Client: My target is a carboxypeptidase regulatory-like domain-containing protein from Variovorax: MSDKFDARAPWDASFAARLPGKLLLVGLTYLDADGKLIDKQQIFGRIMSATPRDGISLRLEGRRTGERYSLPPDTRAFRKVRPGQYRLHATGEVVVDPDYTVTFTIQKQARRPPATIH

My starting binder is a nanobody: EVQLVESGGGLVQPGGSLRLSCTASGMIFWNNRMGWYRQAPGNQRELAATITNFGTTKYADSVKGRFTISRDKNTVYLQMNSLKPEDTAVYYCHLRIDDLGPDDDNYWGQGTQVTVSS

Modelled complex:
Amino acid sequence: MSDKFDARAPWDASFAARLPGKLLLVGLTYLDADGKLIDKQQIFGRIMSATPRDGISLRLEGRRTGERYSLPPDTRAFRKVRPGQYRLHATGEVVVDPDYTVTFTIQKQARRPPATIH
Amino acid sequence: EVQLVESGGGLVQPGGSLRLSCTASGMIFWNNRMGWYRQAPGNQRELAATITNFGTTKYADSVKGRFTISRDKNTVYLQMNSLKPEDTAVYYCHLRIDDLGPDDDNYWGQGTQVTVSS
């Protein structure tokens, strides 16, 4: 019985190897602990490296030019996009011909502050 | 919710060793750092050591060469060697989530006492 590949493995090494140099448009959606939307952000930049250990490292552009940021090592969420001009809702910036988009949803956790009872 | 639980504190003679551990629970975004701050009576809370999800470390000058921080997923360890009376403090586990979100993402444990008797 031959082994079968998991078609949706989190990391596709062959795909990831082609990512450096590509322009990525990133959507970040922030939910509170109850799942309510509290914010959205969009960032974009060039992929500098993509490895399972260090994730997907970006050199950001636009309003964040010069910043570096690493995204989780998960290639499943990447979507190829058509050439064109993409206006970012959150900032009004225009991204020309991004190669891919990816979206992450981040649930902010409720935290209990340390007790300071006197 | 995010919770941090420290352990490993105690009483030790000068020159002795202790190992602190801290486990973070909850939904923790990929890009983060964990570590310890310490607070002696009458002083402000100060950094002892931090480590990012990528293994990048930072140490206060007062502990370099004596303390080693390490990390396995959401558990962080502080190996404290060659302990001195001036290391006596409450050691607080700290988590910072670097998700680019709108609010401060700093979380603190309840603290563990380290006492180095002279």

How does it sit?

Consultant: These structures and outcomes are computed, not measured, and real binding may differ. Numbering is sequential along each chain, with no antibody scheme, and residues are the binder's unless marked as the target's.

In CDR1, Trp30 lies against target Asp54, Leu71, Pro72 and Pro73, while Phe29 and Asn31 meet target Tyr69. Phe54 of CDR2 rests on target Ser70. In CDR3, Leu100 contacts target Ile43 and Tyr69, Pro102 covers target Tyr30 and Asp39, and Asp99 and Asp105 form salt bridges with target Lys108.

Client: Would you keep or drop asparagine 31 to arginine with aspartate 99 to glutamate?

Consultant: Drop it; predicted binding suffers badly. In the parent, our best design so far, Asn31 hydrogen-bonds to the backbone of target Ser70, and Asp99 pairs with target Lys108. The mutant cannot be placed reliably, so neither mutation can be singled out.

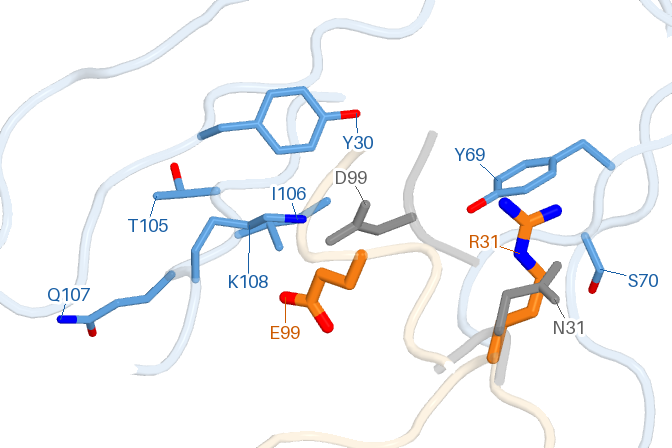
Asparagine 31 to arginine and aspartate 99 to glutamate on the parent's pose, with old side chains gray, new ones orange, and target residues including Ser70 and Lys108 blue. Only one of the repeated predictions is pictured each time, with dashes for its possible hydrogen bonds; only those that persist from model to model count as bonds in the text.

Client: What follows from tryptophan 30 to isoleucine with proline 102 to leucine?

Consultant: Predicted binding becomes much weaker, with no trustworthy pose. Isoleucine probably cannot replace the broad ring lying against target Leu71, Pro72 and Pro73, though losing the rigid proline beside target Tyr30 may also matter.

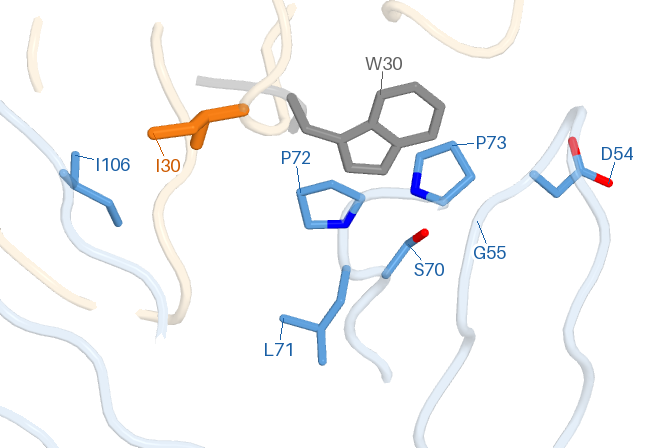
Tryptophan 30 to isoleucine on the parent's pose, near target Leu71, Pro72 and Pro73.

Client: Does threonine 56 to aspartate with aspartate 99 to tyrosine make a stronger binder?

Consultant: Yes, stronger in the prediction, so this becomes the parent. In CDR2, Thr56 has no steady partner, whereas Asp56 forms a salt bridge with target Arg68. Tyr99 gives up a salt bridge but lies against target Tyr30, Ile106 and Lys108. The new charge pair, the aromatic surface or both could be responsible.

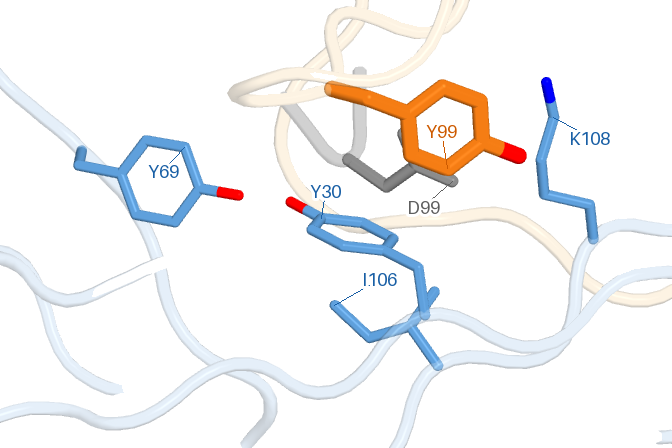
Aspartate 99 to tyrosine, near target Tyr30, Ile106 and Lys108.

Client: Does the aspartate 103 to glutamate mutant bind more tightly?

Consultant: No, about as tightly, as modelled, so the parent stays. This CDR3 residue hydrogen-bonds to target Lys108 through its backbone either way, which probably makes side-chain length unimportant.

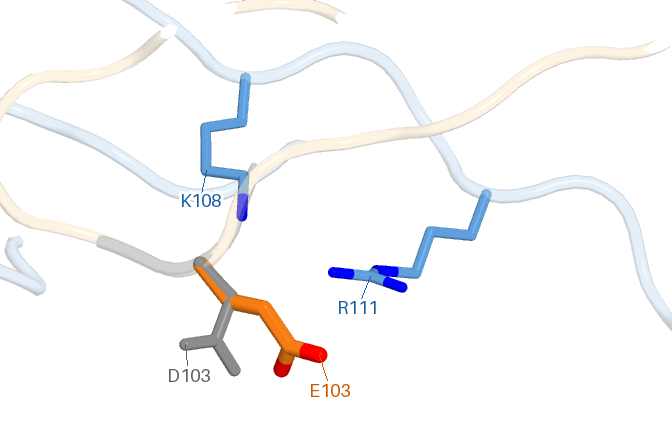
Aspartate 103 to glutamate, beside target Lys108 and Arg111.

Client: Can I order isoleucine 28 to proline with aspartate 105 to glutamine without losing binding?

Consultant: No, binding is expected to drop. Position 28 only grazes target Gln109 in either form. Asp105 in this parent pairs with target Lys108 and Arg111, and neutral glutamine loses both bridges. That is a plausible cause, though proline may also constrain CDR1.

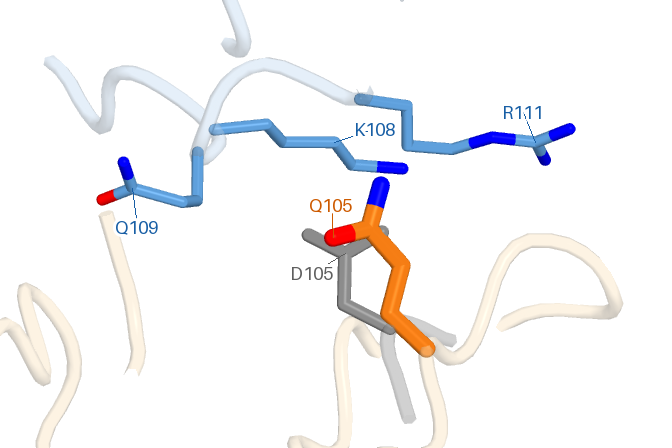
Aspartate 105 to glutamine, near target Lys108, Gln109 and Arg111.

Client: Would you keep aspartate 105 to asparagine alone?

Consultant: Drop it; predicted binding suffers greatly. Asparagine is similar in size but uncharged. Both salt bridges go, and Pro102 leaves target Tyr30 and Asp39, suggesting that the charge helps hold this parent's CDR3 in place.

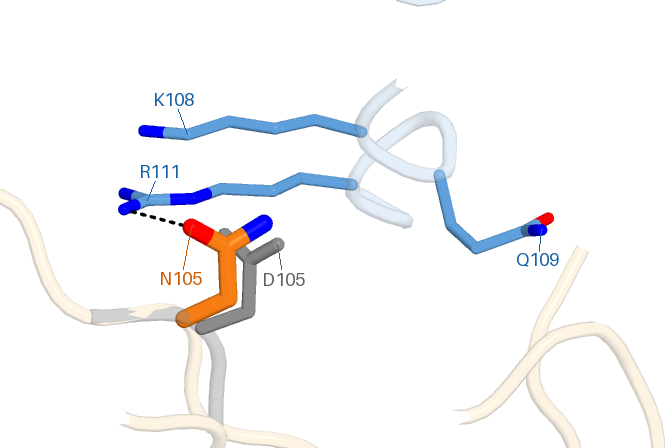
Aspartate 105 to asparagine, near target Lys108, Gln109 and Arg111.

Client: What does leucine 100 to valine with aspartate 105 to glutamate do?

Consultant: Modelled binding becomes weaker. Val100 keeps target Ile43 and Tyr69 and adds target Leu28 and Gln41, but Glu105 loses both salt bridges despite its charge. The longer acid may fit poorly here, though the mutations' effects cannot be separated.

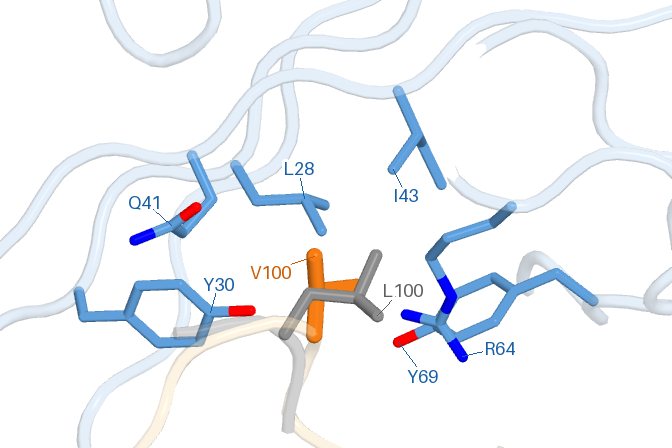
Leucine 100 to valine, among target Leu28, Gln41, Ile43 and Tyr69.

Client: Is the phenylalanine 54 to aspartate mutant stronger than the parent?

Consultant: No, it is predicted to be weaker. The ring lies along target Arg68, Tyr69 and Ser70, a stretch that aspartate hardly reaches. A nearby arginine apparently does not make an acid a substitute for that packing.

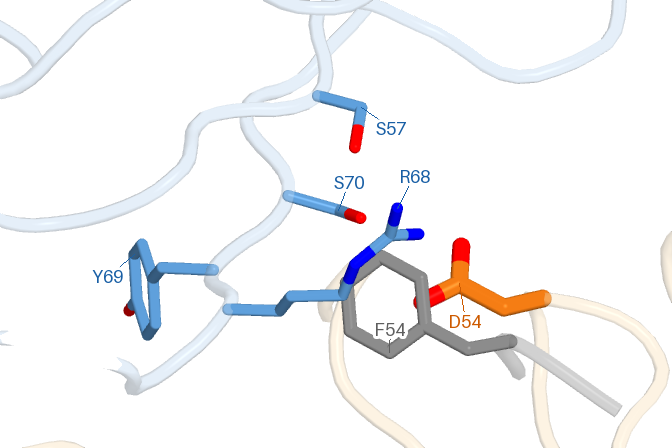
Phenylalanine 54 to aspartate, beside target Arg68, Tyr69 and Ser70.

Client: Does methionine 27 to leucine with proline 102 to threonine bind more tightly?

Consultant: No, less tightly, by prediction. In CDR1, position 27 loses its backbone hydrogen bond to target Gln109. Pro102 sits against target Tyr30, Ile38 and Asp39, whereas threonine makes only glancing contacts. Either loss could matter.

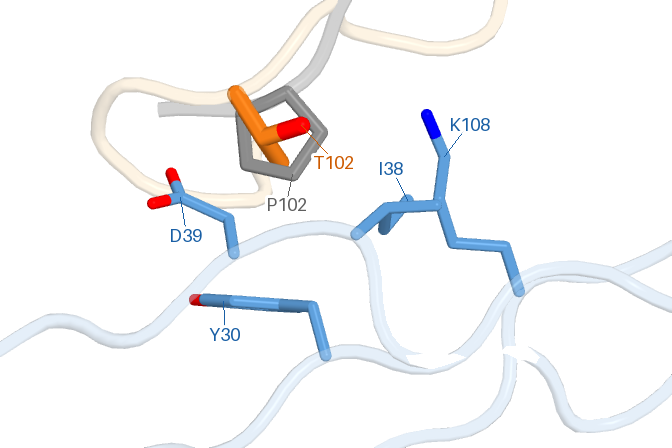
Proline 102 to threonine, near target Tyr30, Ile38 and Asp39.

Client: Can I safely order phenylalanine 29 to tyrosine with aspartate 104 to lysine?

Consultant: No, predicted binding drops. Phe29 touches target Tyr69 and Ile106, while Tyr29 finds no lasting partner. Position 104 has none in either form, but reversing its charge might disturb CDR3, where Pro102 loses packing. The cause remains unclear.

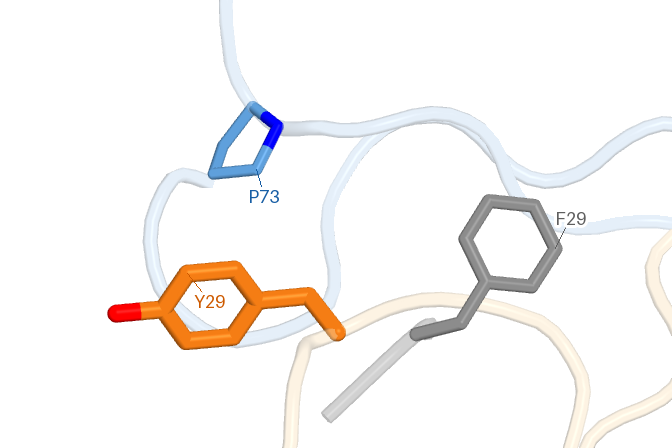
Phenylalanine 29 to tyrosine near target Pro73, with the parent laid onto the mutant's pose.

Client: Keep or drop tryptophan 30 to leucine with tyrosine 99 to arginine?

Consultant: Drop it; computed binding suffers heavily. The pose shifts, and Leu30 meets target Ile106 instead of the target's Ser70 to Pro73 stretch. Arg99 retains target Tyr30 but loses target Ile106 and Lys108. Lost aromatic surface may contribute, as may positive charge near that lysine.

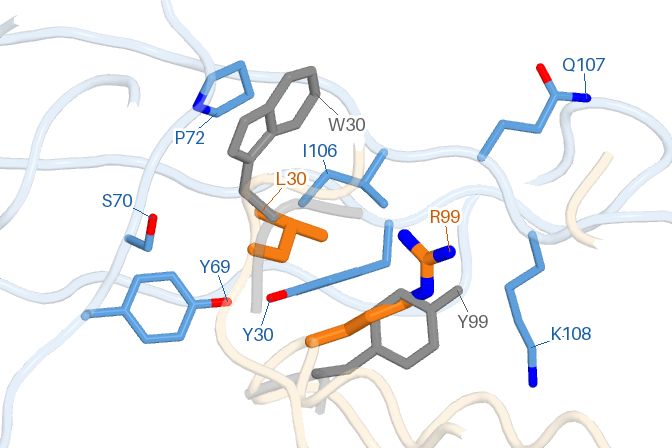
Tryptophan 30 to leucine and tyrosine 99 to arginine, with target Tyr30, Pro72, Ile106 and Lys108.

Client: What is the consequence of asparagine 31 to serine with leucine 100 to isoleucine?

Consultant: Predicted binding becomes stronger, making this the new parent. The binder shifts, and Ser31 hydrogen-bonds more extensively with target Ser70, through both backbone and side chain. Ile100 keeps target Ile43 and Tyr69 and adds target Leu28 and Arg64. Small serine may let the backbones approach, and branched isoleucine may suit that largely hydrophobic patch, but neither earns separate credit.

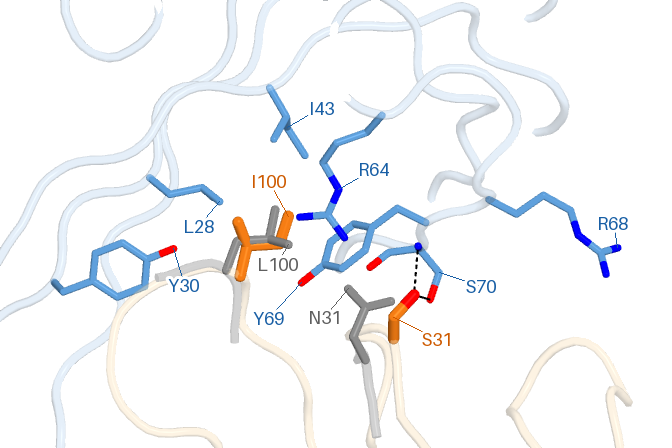
Asparagine 31 to serine and leucine 100 to isoleucine, with target Leu28, Ile43, Tyr69 and Ser70.

Client: Does phenylalanine 54 to tyrosine give a stronger binder?

Consultant: No, a far weaker one, as modelled. Both rings contact target Arg68, Tyr69 and Ser70, so local contacts don't explain it. The pose shifts, perhaps to accommodate the hydroxyl, and Asn53 loses its hydrogen bond to target Ser70.

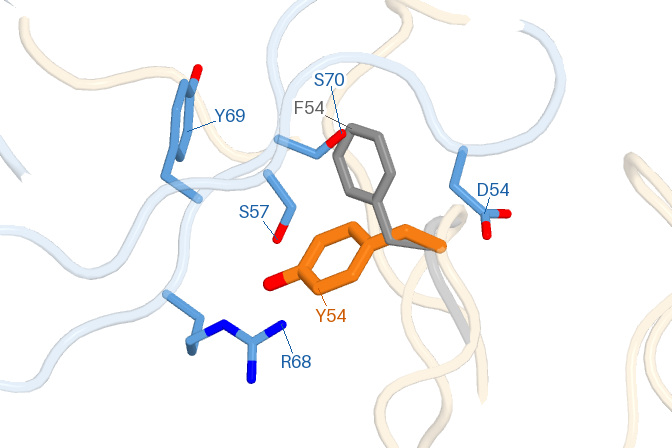
Phenylalanine 54 to tyrosine near target Arg68, Tyr69 and Ser70, with the parent laid onto the mutant's pose.

Client: Does aspartate 103 to glutamate with aspartate 105 to glutamate tighten binding?

Consultant: No, predicted binding is about as tight, and the parent stays. The backbone hydrogen bond from position 103 and the salt bridge from 105, both to target Lys108, disappear. They seem dispensable in this parent, at least while both residues remain acidic.

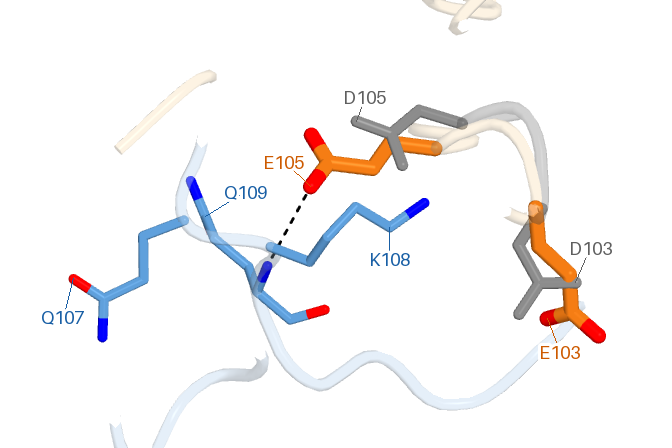
Aspartates 103 and 105 to glutamate, near target Gln107, Lys108 and Gln109.

Client: Can I order serine 31 to alanine with aspartate 56 to asparagine without worry?

Consultant: No, binding is expected to fall sharply. The mutations remove the hydroxyl that bonds to target Ser70 and the charge that pairs with target Arg68. Either could matter, but no dependable pose emerges to show the new contacts.

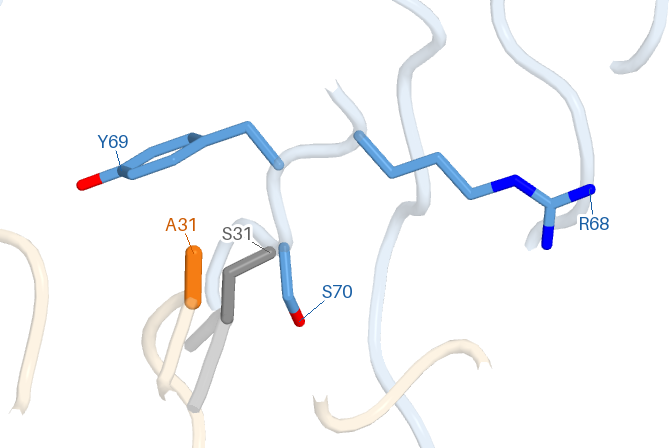
Serine 31 to alanine, beside target Arg68, Tyr69 and Ser70.

Client: Would you keep tryptophan 30 to threonine with phenylalanine 54 to tryptophan?

Consultant: Drop it; predicted binding suffers severely. Trp30 here contacts target Leu28, Tyr69, Leu71, Pro72, Phe104 and Ile106, of which threonine keeps only the tyrosine. Trp54 retains the old contacts and adds target Ser57. I suspect the loss at 30, but the larger ring at 54 could hurt too, as tyrosine does.

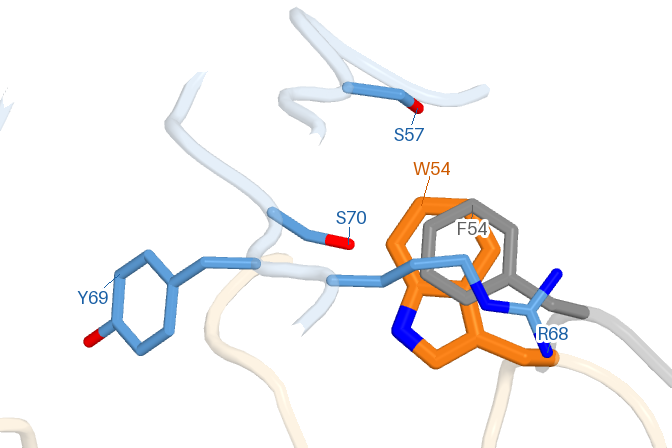
Phenylalanine 54 to tryptophan, near target Ser57, Arg68, Tyr69 and Ser70.

Client: What happens with phenylalanine 54 to glycine?

Consultant: Computed binding becomes weaker. Packing along target Arg68 to Ser70 vanishes, as does the bridge from Asp56 to target Arg68. The ring may help position that arginine.

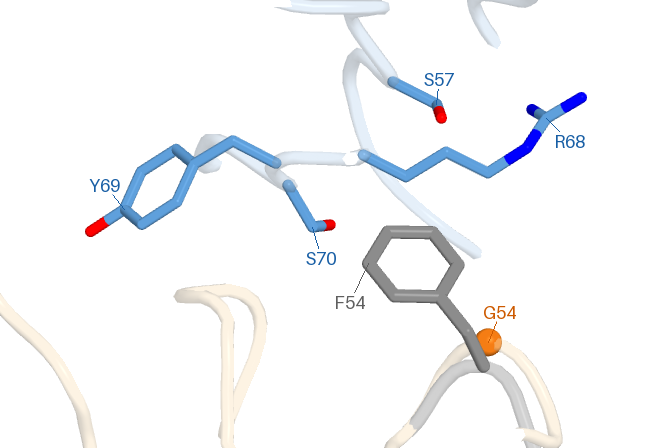
Phenylalanine 54 to glycine, beside target Arg68, Tyr69 and Ser70.

Client: Is the phenylalanine 29 to glycine mutant a stronger binder?

Consultant: Yes, it is predicted to be stronger and becomes the parent. Phe29 lies against target Pro72 and Pro73, whereas glycine makes no steady contact. The pose shifts, and Trp30 trades target Ile106 for target Asp54, Ser70 and Pro73. Removing one ring may let its neighbour settle better.

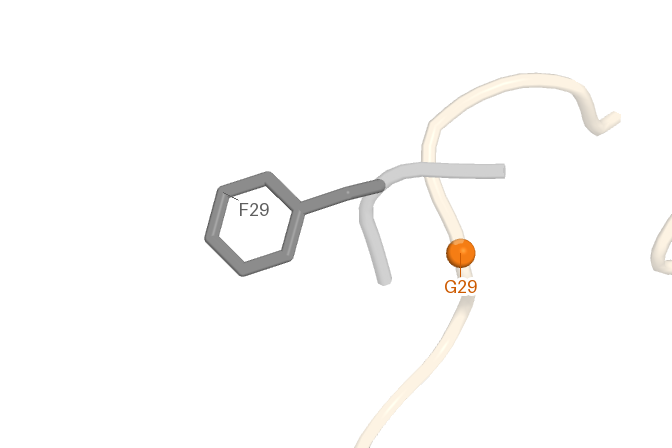
Phenylalanine 29 to glycine, with the parent laid onto the mutant's pose and no target residue close enough to draw.

Client: Which design is best overall?

Consultant: This one, combining Gly29, Ser31, Asp56, Tyr99 and Ile100: EVQLVESGGGLVQPGGSLRLSCTASGMIGWSNRMGWYRQAPGNQRELAATITNFGDTKYADSVKGRFTISRDKNTVYLQMNSLKPEDTAVYYCHLRIDYIGPDDDNYWGQGTQVTVSS

Its predicted binding is far better than the starting design's, and its interface is modelled with confidence.

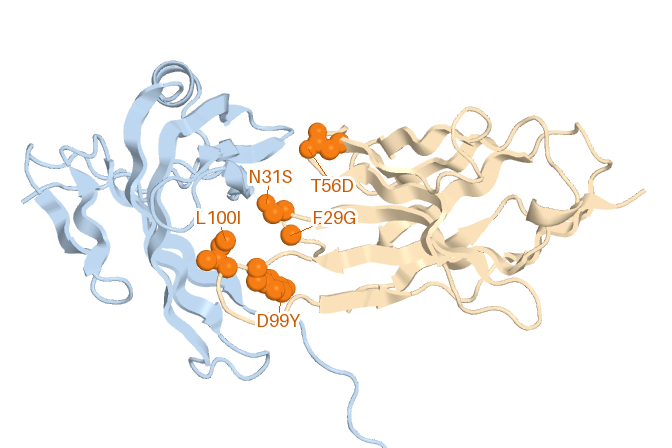
The final complex, with the target pale blue, the binder pale orange and side chains that differ from the start as orange spheres.

Client: So what does this target want from a binder?

Consultant: The predictions favor a close fit along target Arg68 to Pro73: broad tryptophan at 30, tiny glycine at 29, small hydrogen-bonding serine at 31, phenylalanine at 54, and an acid at 56 facing target Arg68. In CDR3 they favor tyrosine at 99 and proline at 102 against target Tyr30, hydrophobic isoleucine at 100 against target Leu28, Ile43 and Tyr69, and an acid at 105, most safely aspartate, near target Lys108. Among these, only the preferences at 29, 54 and 105 have support from single mutations.

They disfavor replacing Phe54, even with tyrosine, and neutralizing position 105. On the less certain evidence of paired mutations, they also disfavor shrinking Trp30, putting arginine at 31 or 99, and removing the Ser31 hydroxyl together with the Asp56 charge.